Substitutions in a nanobody against HypC/HupF

The target was the bacterial hydrogenase assembly chaperone HypC/HupF.

Target sequence: MCLAIPARIVSIEDFLAKVDMMGNERVVGTHLVPDAQVGDYVLVHAGFAIEVVDQRYAEETVELLIEEANAREEL

Starting nanobody, numbered sequentially along the chain: EVQLVESGGRLVRTGGSLRLSCAASGRTFDSYLYGWFRQAPGKEREVVAAILVTIDKTWHADFVKGRFTISRDNAKNTVYLQMNSLKPEDTAVYYCAAERVDLESDTLEEYWGQGTQVTVSS

Here is the predicted structure of the unmutated complex.
């Protein structure tokens, strides 16, 4: 569950993309998803986009990550 | 800071098979994405396949799907490209590359091998 973080592609140049990752701008490699386009949602691992997902999946995944973070703080 | 050495390229017949190897030097083998690229004479270099070693996630270009398979052997610090059902249009110099995003500079670190020639005869 914590192996990949969702992000939305803001721009792409060659094999690098700027993404919006939960409100933060980051740079990721796109070699594993070369058909991805600006506006697509991707899962990110180790600095690379690994899979294109739909927006609903990305939003649900973010909600789960937030819930997991809140649960850890209560422990 | 990683060096890559490709091997295995040779002349083969249409329909034949070949396995390319990319030996990586260094203690950080599993910190990179590895890719196979190819460049035919007069054409631009194109990505053939890629693997992110840490999660064993692979990607293959549509023009090689079902025929080529990227893989790795962590014990040997080596990435492979198994090439089956070869066609004359697969003739090219094949390059291995190791790539990593440098989060400090927001740039792509790239290291390339020297290339290995694959020739497929009819």
């Amino acid at each position: 569950m914590c192996l990949a973080i969702p992000a939305r592609i803001v721009s792409i140049e060659d094999f690098l993309a700027k993404v919006d990752m939960m409100g933060n701008e980051r740079v990721v490699g796109t070699h594993l998803v070369p058909d991805a386009q600006v506006g697509d949602y991707v899962l990110v691992h180790a600095g690379f986009a690994i899979e294109v997902v739909d927006q609903r999946y990305a939003e649900e995944t973010v909600e789960l990550l937030i819930e997991e973070a809140n649960a850890r703080e209560e422990l | 800071e990683v060096q890559l050495v490709e091997s295995g390229g040779r002349l083969v017949r249409t329909g034949g098979s070949l396995r390319l190897s990319c030996a990586a030097s260094g203690r950080t083998f599993d910190s990179y994405l590895y890719g196979w690229f190819r460049q035919a004479p007069g054409k631009e270099r194109e990505v053939v396949a890629a693997i992110l070693v840490t999660i064993d996630k692979t990607w293959h270009a549509d023009f090689v799907k079902g025929r080529f398979t990227i893989s790795r052997d962590n014990a040997k610090n080596t990435v492979y490209l198994q090439m089956n059902s070869l066609k004359p249009e697969d003739t090219a110099v094949y390059y291995c590359a190791a790539e990593r995003v440098d989060l400090e500079s927001d740039t792509l670190e790239e290291y390339w091998g020297q290339g290995t020639q694959v020739t497929v005869s009819s």

Every structure here, and every verdict on whether binding rose, fell or held steady, came from computation rather than measurement.

The first mutant was Leu33→Ala/Val101→Ile. The binder's Leu33, in CDR1, rested against target His31, Leu32 and Phe48, while Val101, in CDR3, lay on target Gly47. This mutant underperformed the parent sequence in silico and was dropped. It gave no reliable bound structure, but alanine would plausibly leave a gap where leucine had filled a hydrophobic patch.

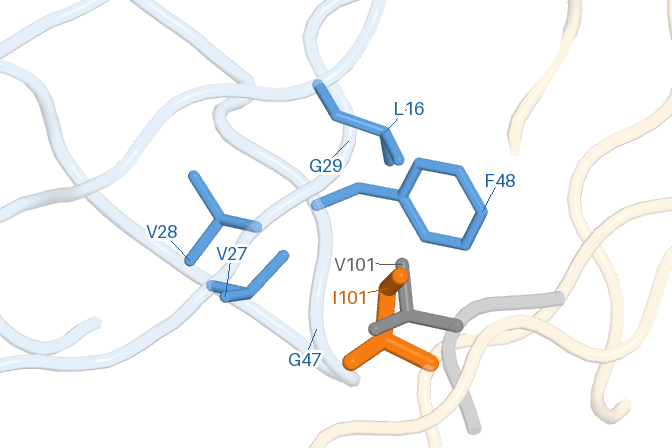
Val101→Ile, with the old side chain gray, the new one orange and target residues, including Val27, Gly47 and Phe48, blue. Here and below, any dashes link polar atoms that lie close in one sampled model; the text follows the consensus of the predictions, so the two can differ.

Next came Ile55→Thr/Leu108→Asn. Ile55, in CDR2, leaned on target His45 and Ile50, and Leu108, in CDR3, met target Leu16. In silico, the pair underperformed by a wide margin, and its placement on the target was uncertain. Both substitutions put polar groups where hydrocarbon had been, and burying such groups without hydrogen-bond partners would probably be costly.

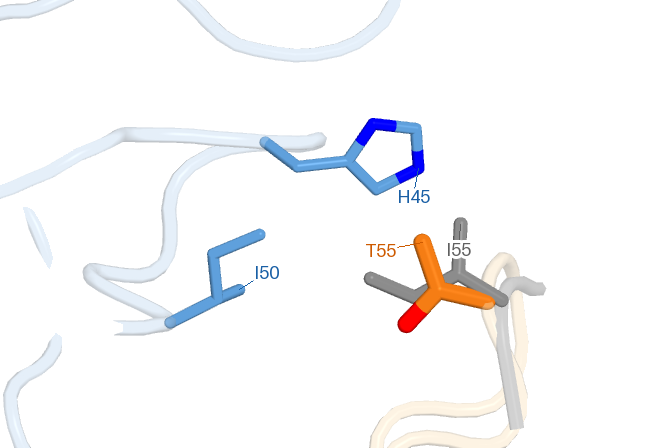
Ile55→Thr laid onto the parent's pose, beside target His45 and Ile50.

Ile55→Gln/Leu108→Ala changed the same two residues, with their contacts to target His45, Ile50 and Leu16. It underperformed in the calculations, so the parent sequence stayed. No dependable complex emerged, though one can infer that a polar glutamine, a short alanine or both were poor stand-ins for branched hydrophobic side chains.

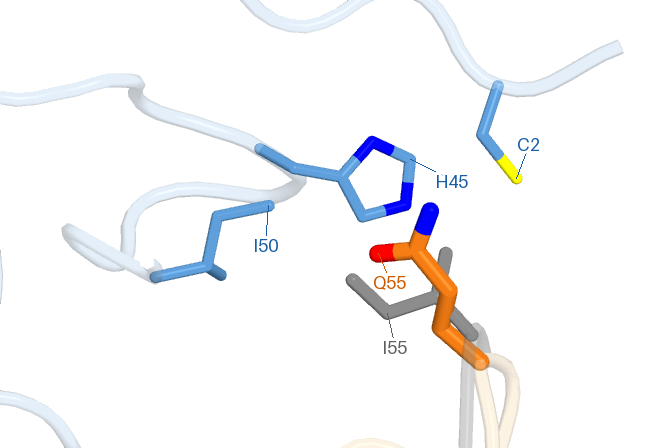
Ile55→Gln with target Cys2, His45 and Ile50.

Arg100→Tyr/Leu103→Glu altered two CDR3 residues at the fringe of the interface. Arg100 only grazed target Phe48, as Leu103 did target Arg26 and Val27. The mutant outperformed the starting design in silico and became the parent sequence. Tyr100 still just brushed Phe48, and Glu103 made no lasting contact, so direct contacts did not explain the gain. The loop may have settled differently, since the binder's Val101 now lay against target Leu16, Val27 and Phe48, and its Leu108 against target His31.

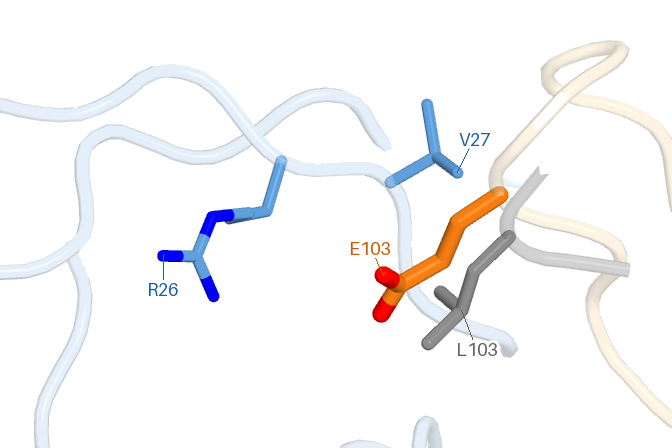
Leu103→Glu near target Arg26 and Val27.

On that background, Val101→Ile/Leu108→Tyr enlarged both the valine touching target Leu16, Val27 and Phe48 and the leucine touching target His31. The result underperformed heavily in silico, with no trustworthy binding geometry. Perhaps the loop could not accommodate so much extra bulk against the target.

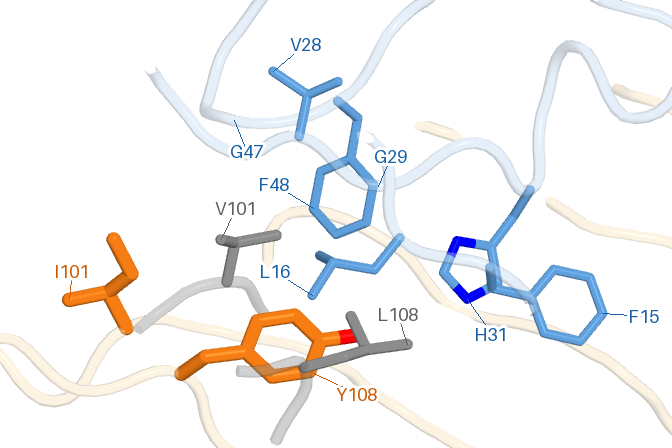
Val101→Ile/Leu108→Tyr laid onto the parent's pose, among target residues including Leu16, His31 and Phe48.

Leu52→Asn/Trp59→Leu took us to CDR2, where Leu52 contacted target Leu32 and Phe48, and Trp59 covered target Leu32 and Pro34. This mutant greatly underperformed the parent sequence in silico and could not be placed with confidence. A polar amide and the loss of a broad ring probably weakened the hydrophobic cover around the target's Leu32.

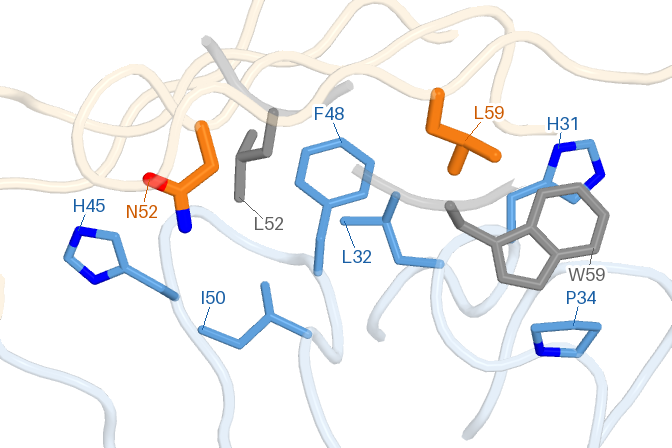
Leu52→Asn/Trp59→Leu with target residues including Leu32, Pro34 and Phe48.

In Val101→Ile/Thr107→Leu, the valine on target Leu16, Val27 and Phe48 changed along with a CDR3 threonine that skimmed target Leu16. The computed result was that the mutant underperformed. Ile101 kept Phe48 but traded its other partners for target Val28, Leu107 found no stable partner, and the binder's Leu108 came away from target His31. The added hydrocarbon seemed to shift the loop without improving its fit.

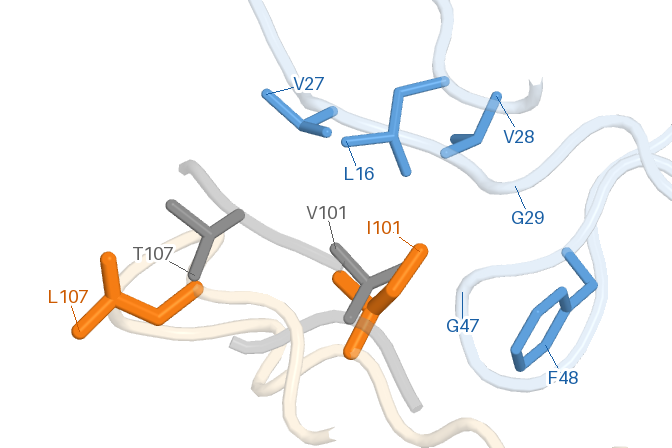
Val101→Ile/Thr107→Leu with target residues including Leu16, Val28 and Phe48.

Leu52→Thr/Leu108→Met replaced one leucine lying on target Leu32 and Phe48 and another lying on target His31. It underperformed severely in silico, leaving no credible complex to inspect. Threonine is shorter and more polar than leucine, and methionine more flexible, so either could have loosened the packing.

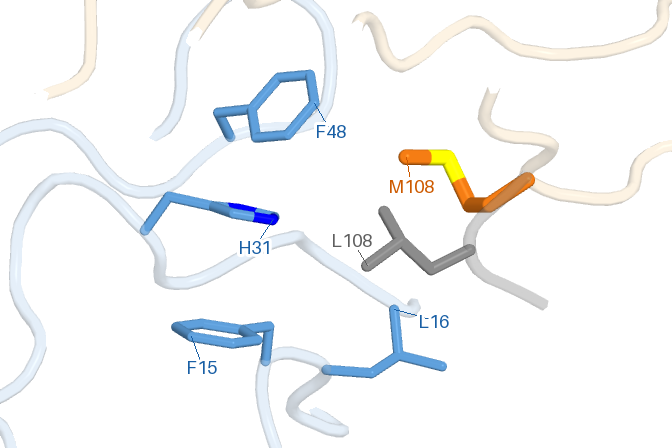
Leu108→Met laid onto the parent's pose, near target Phe15, Leu16, His31 and Phe48.

Then came Glu99→His/Val101→Ile, both in CDR3. Glu99 sat against target His31 and Phe48, and Val101 against target Leu16, Val27 and Phe48. In silico this mutant roughly matched the parent sequence, which was retained. His99 kept both contacts and hydrogen-bonded to His31, while Ile101 lay on target Gly47 and Phe48. Target Arg26 gained a salt bridge with the binder's Asp106 and a hydrogen bond with the backbone of its Glu103, but the binder's Leu108 lost His31. Gains and losses may have cancelled, and isoleucine at 101 was evidently tolerable in this company.

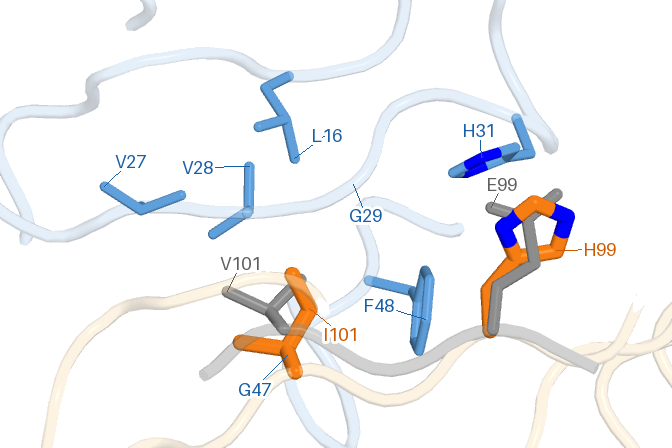
Glu99→His/Val101→Ile with target residues including His31, Gly47 and Phe48.

Leu33→Arg/Ala50→Tyr involved the leucine nestled against target His31, Leu32 and Phe48, and a CDR2 alanine that scarcely reached the first two. The mutant underperformed in silico. Its modelled pose was different, with Arg33 touching target Leu3 and forming a salt bridge to Glu68, and Tyr50 contacting target Leu3, Thr61 and Leu64 and hydrogen-bonding to that threonine. The larger side chains probably did not fit the original site, and the new contacts apparently failed to compensate.

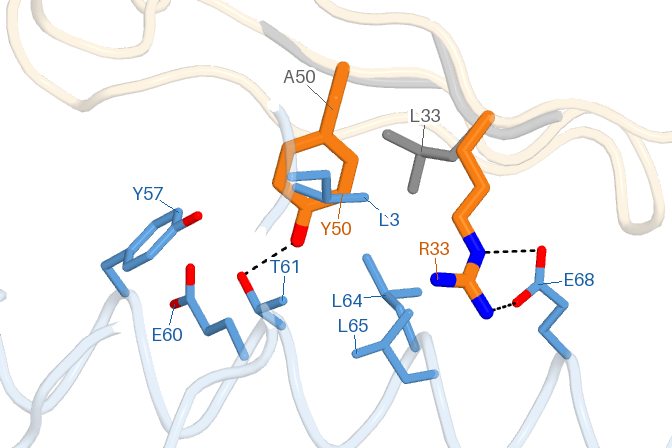
Leu33→Arg/Ala50→Tyr, with the old binder laid onto the new pose, near target residues including Leu3, Thr61, Leu64 and Glu68.

Leu52→Ile/Trp59→His returned to the two residues sharing target Leu32, the leucine also touching target Phe48 and the tryptophan target Pro34. This combination underperformed the parent sequence in silico. Both new residues kept those partners, and the binder's Leu108 even gained target Phe48, so the contacts alone gave no explanation. Altered branching or a smaller ring may have fitted the same surface less snugly.

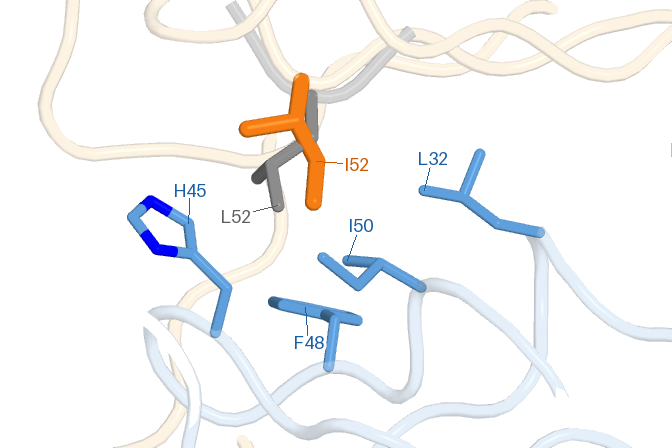
Leu52→Ile with target Leu32, His45, Phe48 and Ile50.

With Leu52→Trp/Ile55→Leu, the contacts in question were Leu52's with target Leu32 and Phe48, and Ile55's with target His45 and Ile50. The prediction had it underperforming by a long way, without a convincing bound arrangement. Both positions remained hydrophobic, which suggested that size and shape mattered too, with the bulky tryptophan the likelier obstacle.

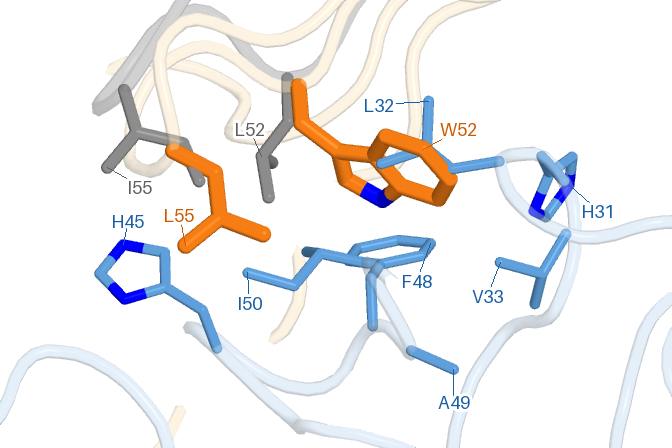
Leu52→Trp/Ile55→Leu laid onto the parent's pose, with target residues including Leu32, His45, Phe48 and Ile50.

Ile55→Gln/Tyr100→Val exchanged the isoleucine on target His45 and Ile50 and the tyrosine at the edge of target Phe48. It underperformed sharply in silico, and its position on the target was unresolved. Every mutant altering Ile55 had now lost ground, hinting that isoleucine suited this spot, although it was never changed alone.

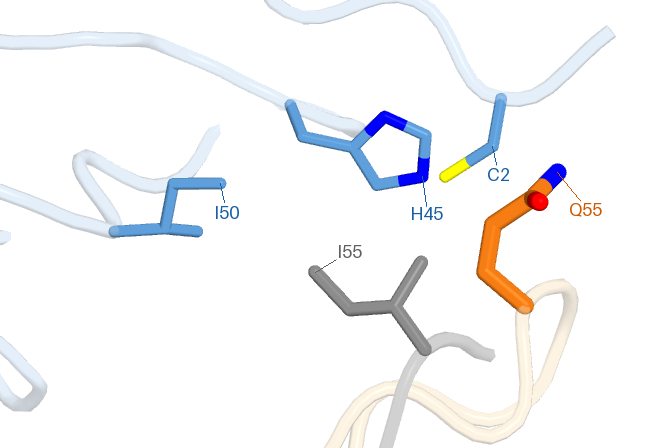
Ile55→Gln beside target Cys2, His45 and Ile50.

Tyr100→Val/Asp106→Val paired that same tyrosine, in glancing contact with target Phe48, with a CDR3 aspartate resting on target Val27. By a large margin, the mutant underperformed in silico. Valine might have seemed a natural partner for Val27, yet no reliable complex formed in the model. Losing the charge, or adding two β-branched residues, may have unsettled the loop.

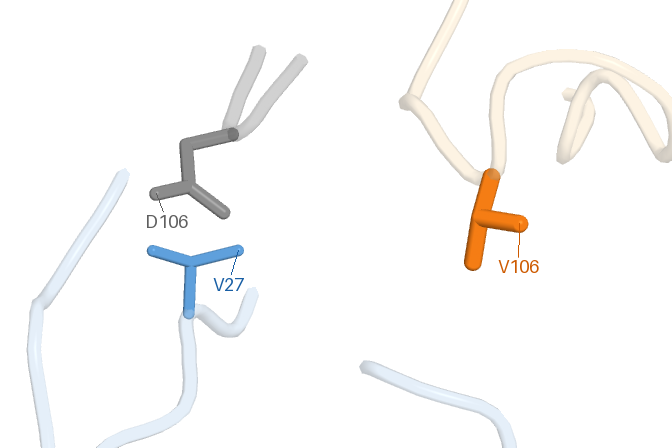
Asp106→Val laid onto the parent's pose, next to target Val27.

In Thr54→Glu/Glu99→Tyr, the CDR2 threonine had been hydrogen-bonded to target His45, and the glutamate had lain against target His31 and Phe48. This mutant far outperformed the parent sequence in silico and took its place. Glu54 preserved the hydrogen bond, and Tyr99 kept both partners. The binder's Asp106 gained packing and a salt bridge with target Arg26, plus a hydrogen bond to the backbone of target Val27, which the binder's Val101 no longer touched. An aromatic ring plausibly suited His31 and Phe48 better than a carboxylate did, and glutamate may have been a stronger partner for His45, but neither substitution was tested alone.

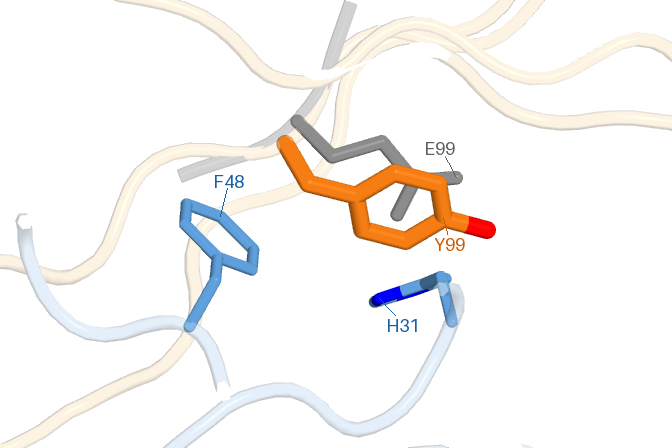
Glu99→Tyr with target His31 and Phe48.

From there, Trp59→Tyr/Tyr99→Thr changed the ring over target Leu32 and Pro34 and the ring against target His31 and Phe48. It underperformed the new parent sequence in silico. Tyr59 held both contacts, but Thr99 reached only Phe48, and the binder's Leu108 lost its own contact with that residue. Threonine was probably too short to span the two target rings, though the smaller side chain at 59 may also have contributed.

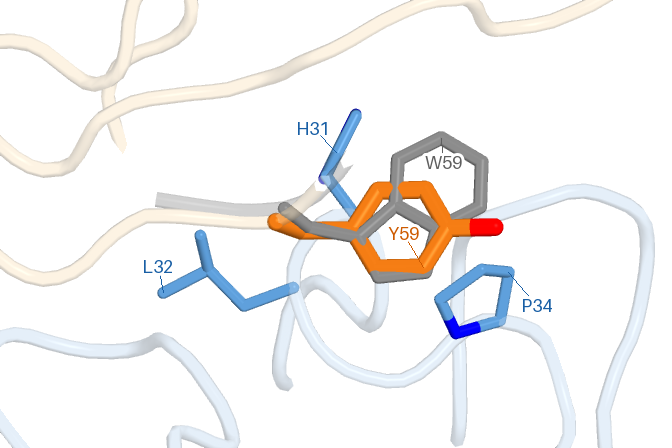
Trp59→Tyr with target His31, Leu32 and Pro34.

Glu54→Ser/Tyr99→His replaced the glutamate bonded to target His45 and the tyrosine on target His31 and Phe48. In silico the mutant underperformed and was set aside. Ser54 and His99 maintained those interactions, but the binder's framework Phe37 slipped off target Phe15, and its Leu108 off target Phe48. The smaller side chains may have reached the same partners at the expense of packing elsewhere.

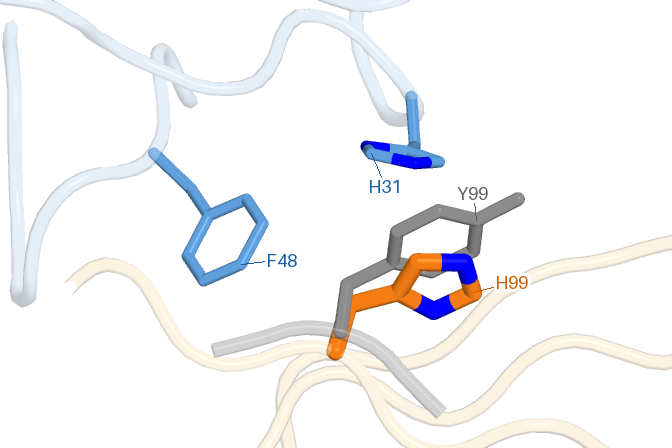
Tyr99→His with target His31 and Phe48.

The best design overall therefore carried Thr54→Glu/Glu99→Tyr/Arg100→Tyr/Leu103→Glu. It far outperformed the starting nanobody in silico, and its interface was predicted with confidence.

Final sequence: EVQLVESGGRLVRTGGSLRLSCAASGRTFDSYLYGWFRQAPGKEREVVAAILVEIDKTWHADFVKGRFTISRDNAKNTVYLQMNSLKPEDTAVYYCAAYYVDEESDTLEEYWGQGTQVTVSS

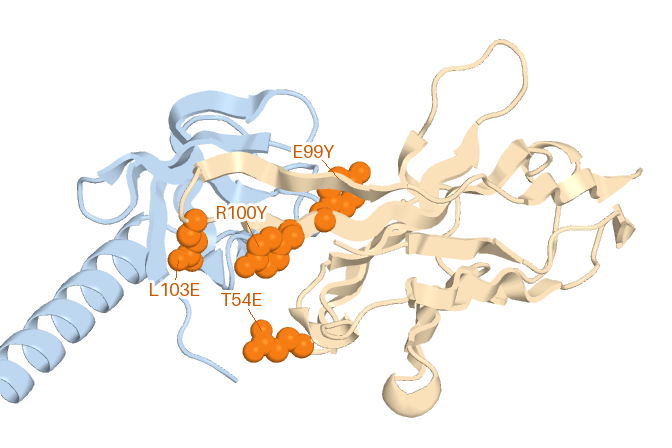
The whole final complex, with the target pale blue, the binder pale orange and the side chains that differ from the start as orange spheres.

So what did this target want from a binder? The predictions favored a closely fitted hydrophobic cover over its His31, Leu32 and Phe48, built from leucines at binder positions 33 and 52, a small alanine at 50, tryptophan at 59 and tyrosine at 99. Around that center, the binder's Ile55 met target His45 and Ile50, its Val101 met Gly47 and Phe48, and its Leu108 met Leu16 and Phe48. Framework Phe37 and Val47, which were never varied, covered target Phe15.

The favored design also had two acidic anchors, Glu54 for target His45 and Asp106 for target Arg26 and the Val27 backbone, while Tyr100 and Glu103 helped as a pair for reasons that stayed unclear. Since all substitutions came in pairs, preferences at single positions remained inferences. With that caution, the predictions argued against shrinking the packing residues, making them polar, or crowding positions 33, 50, 52 and 108 with much larger side chains.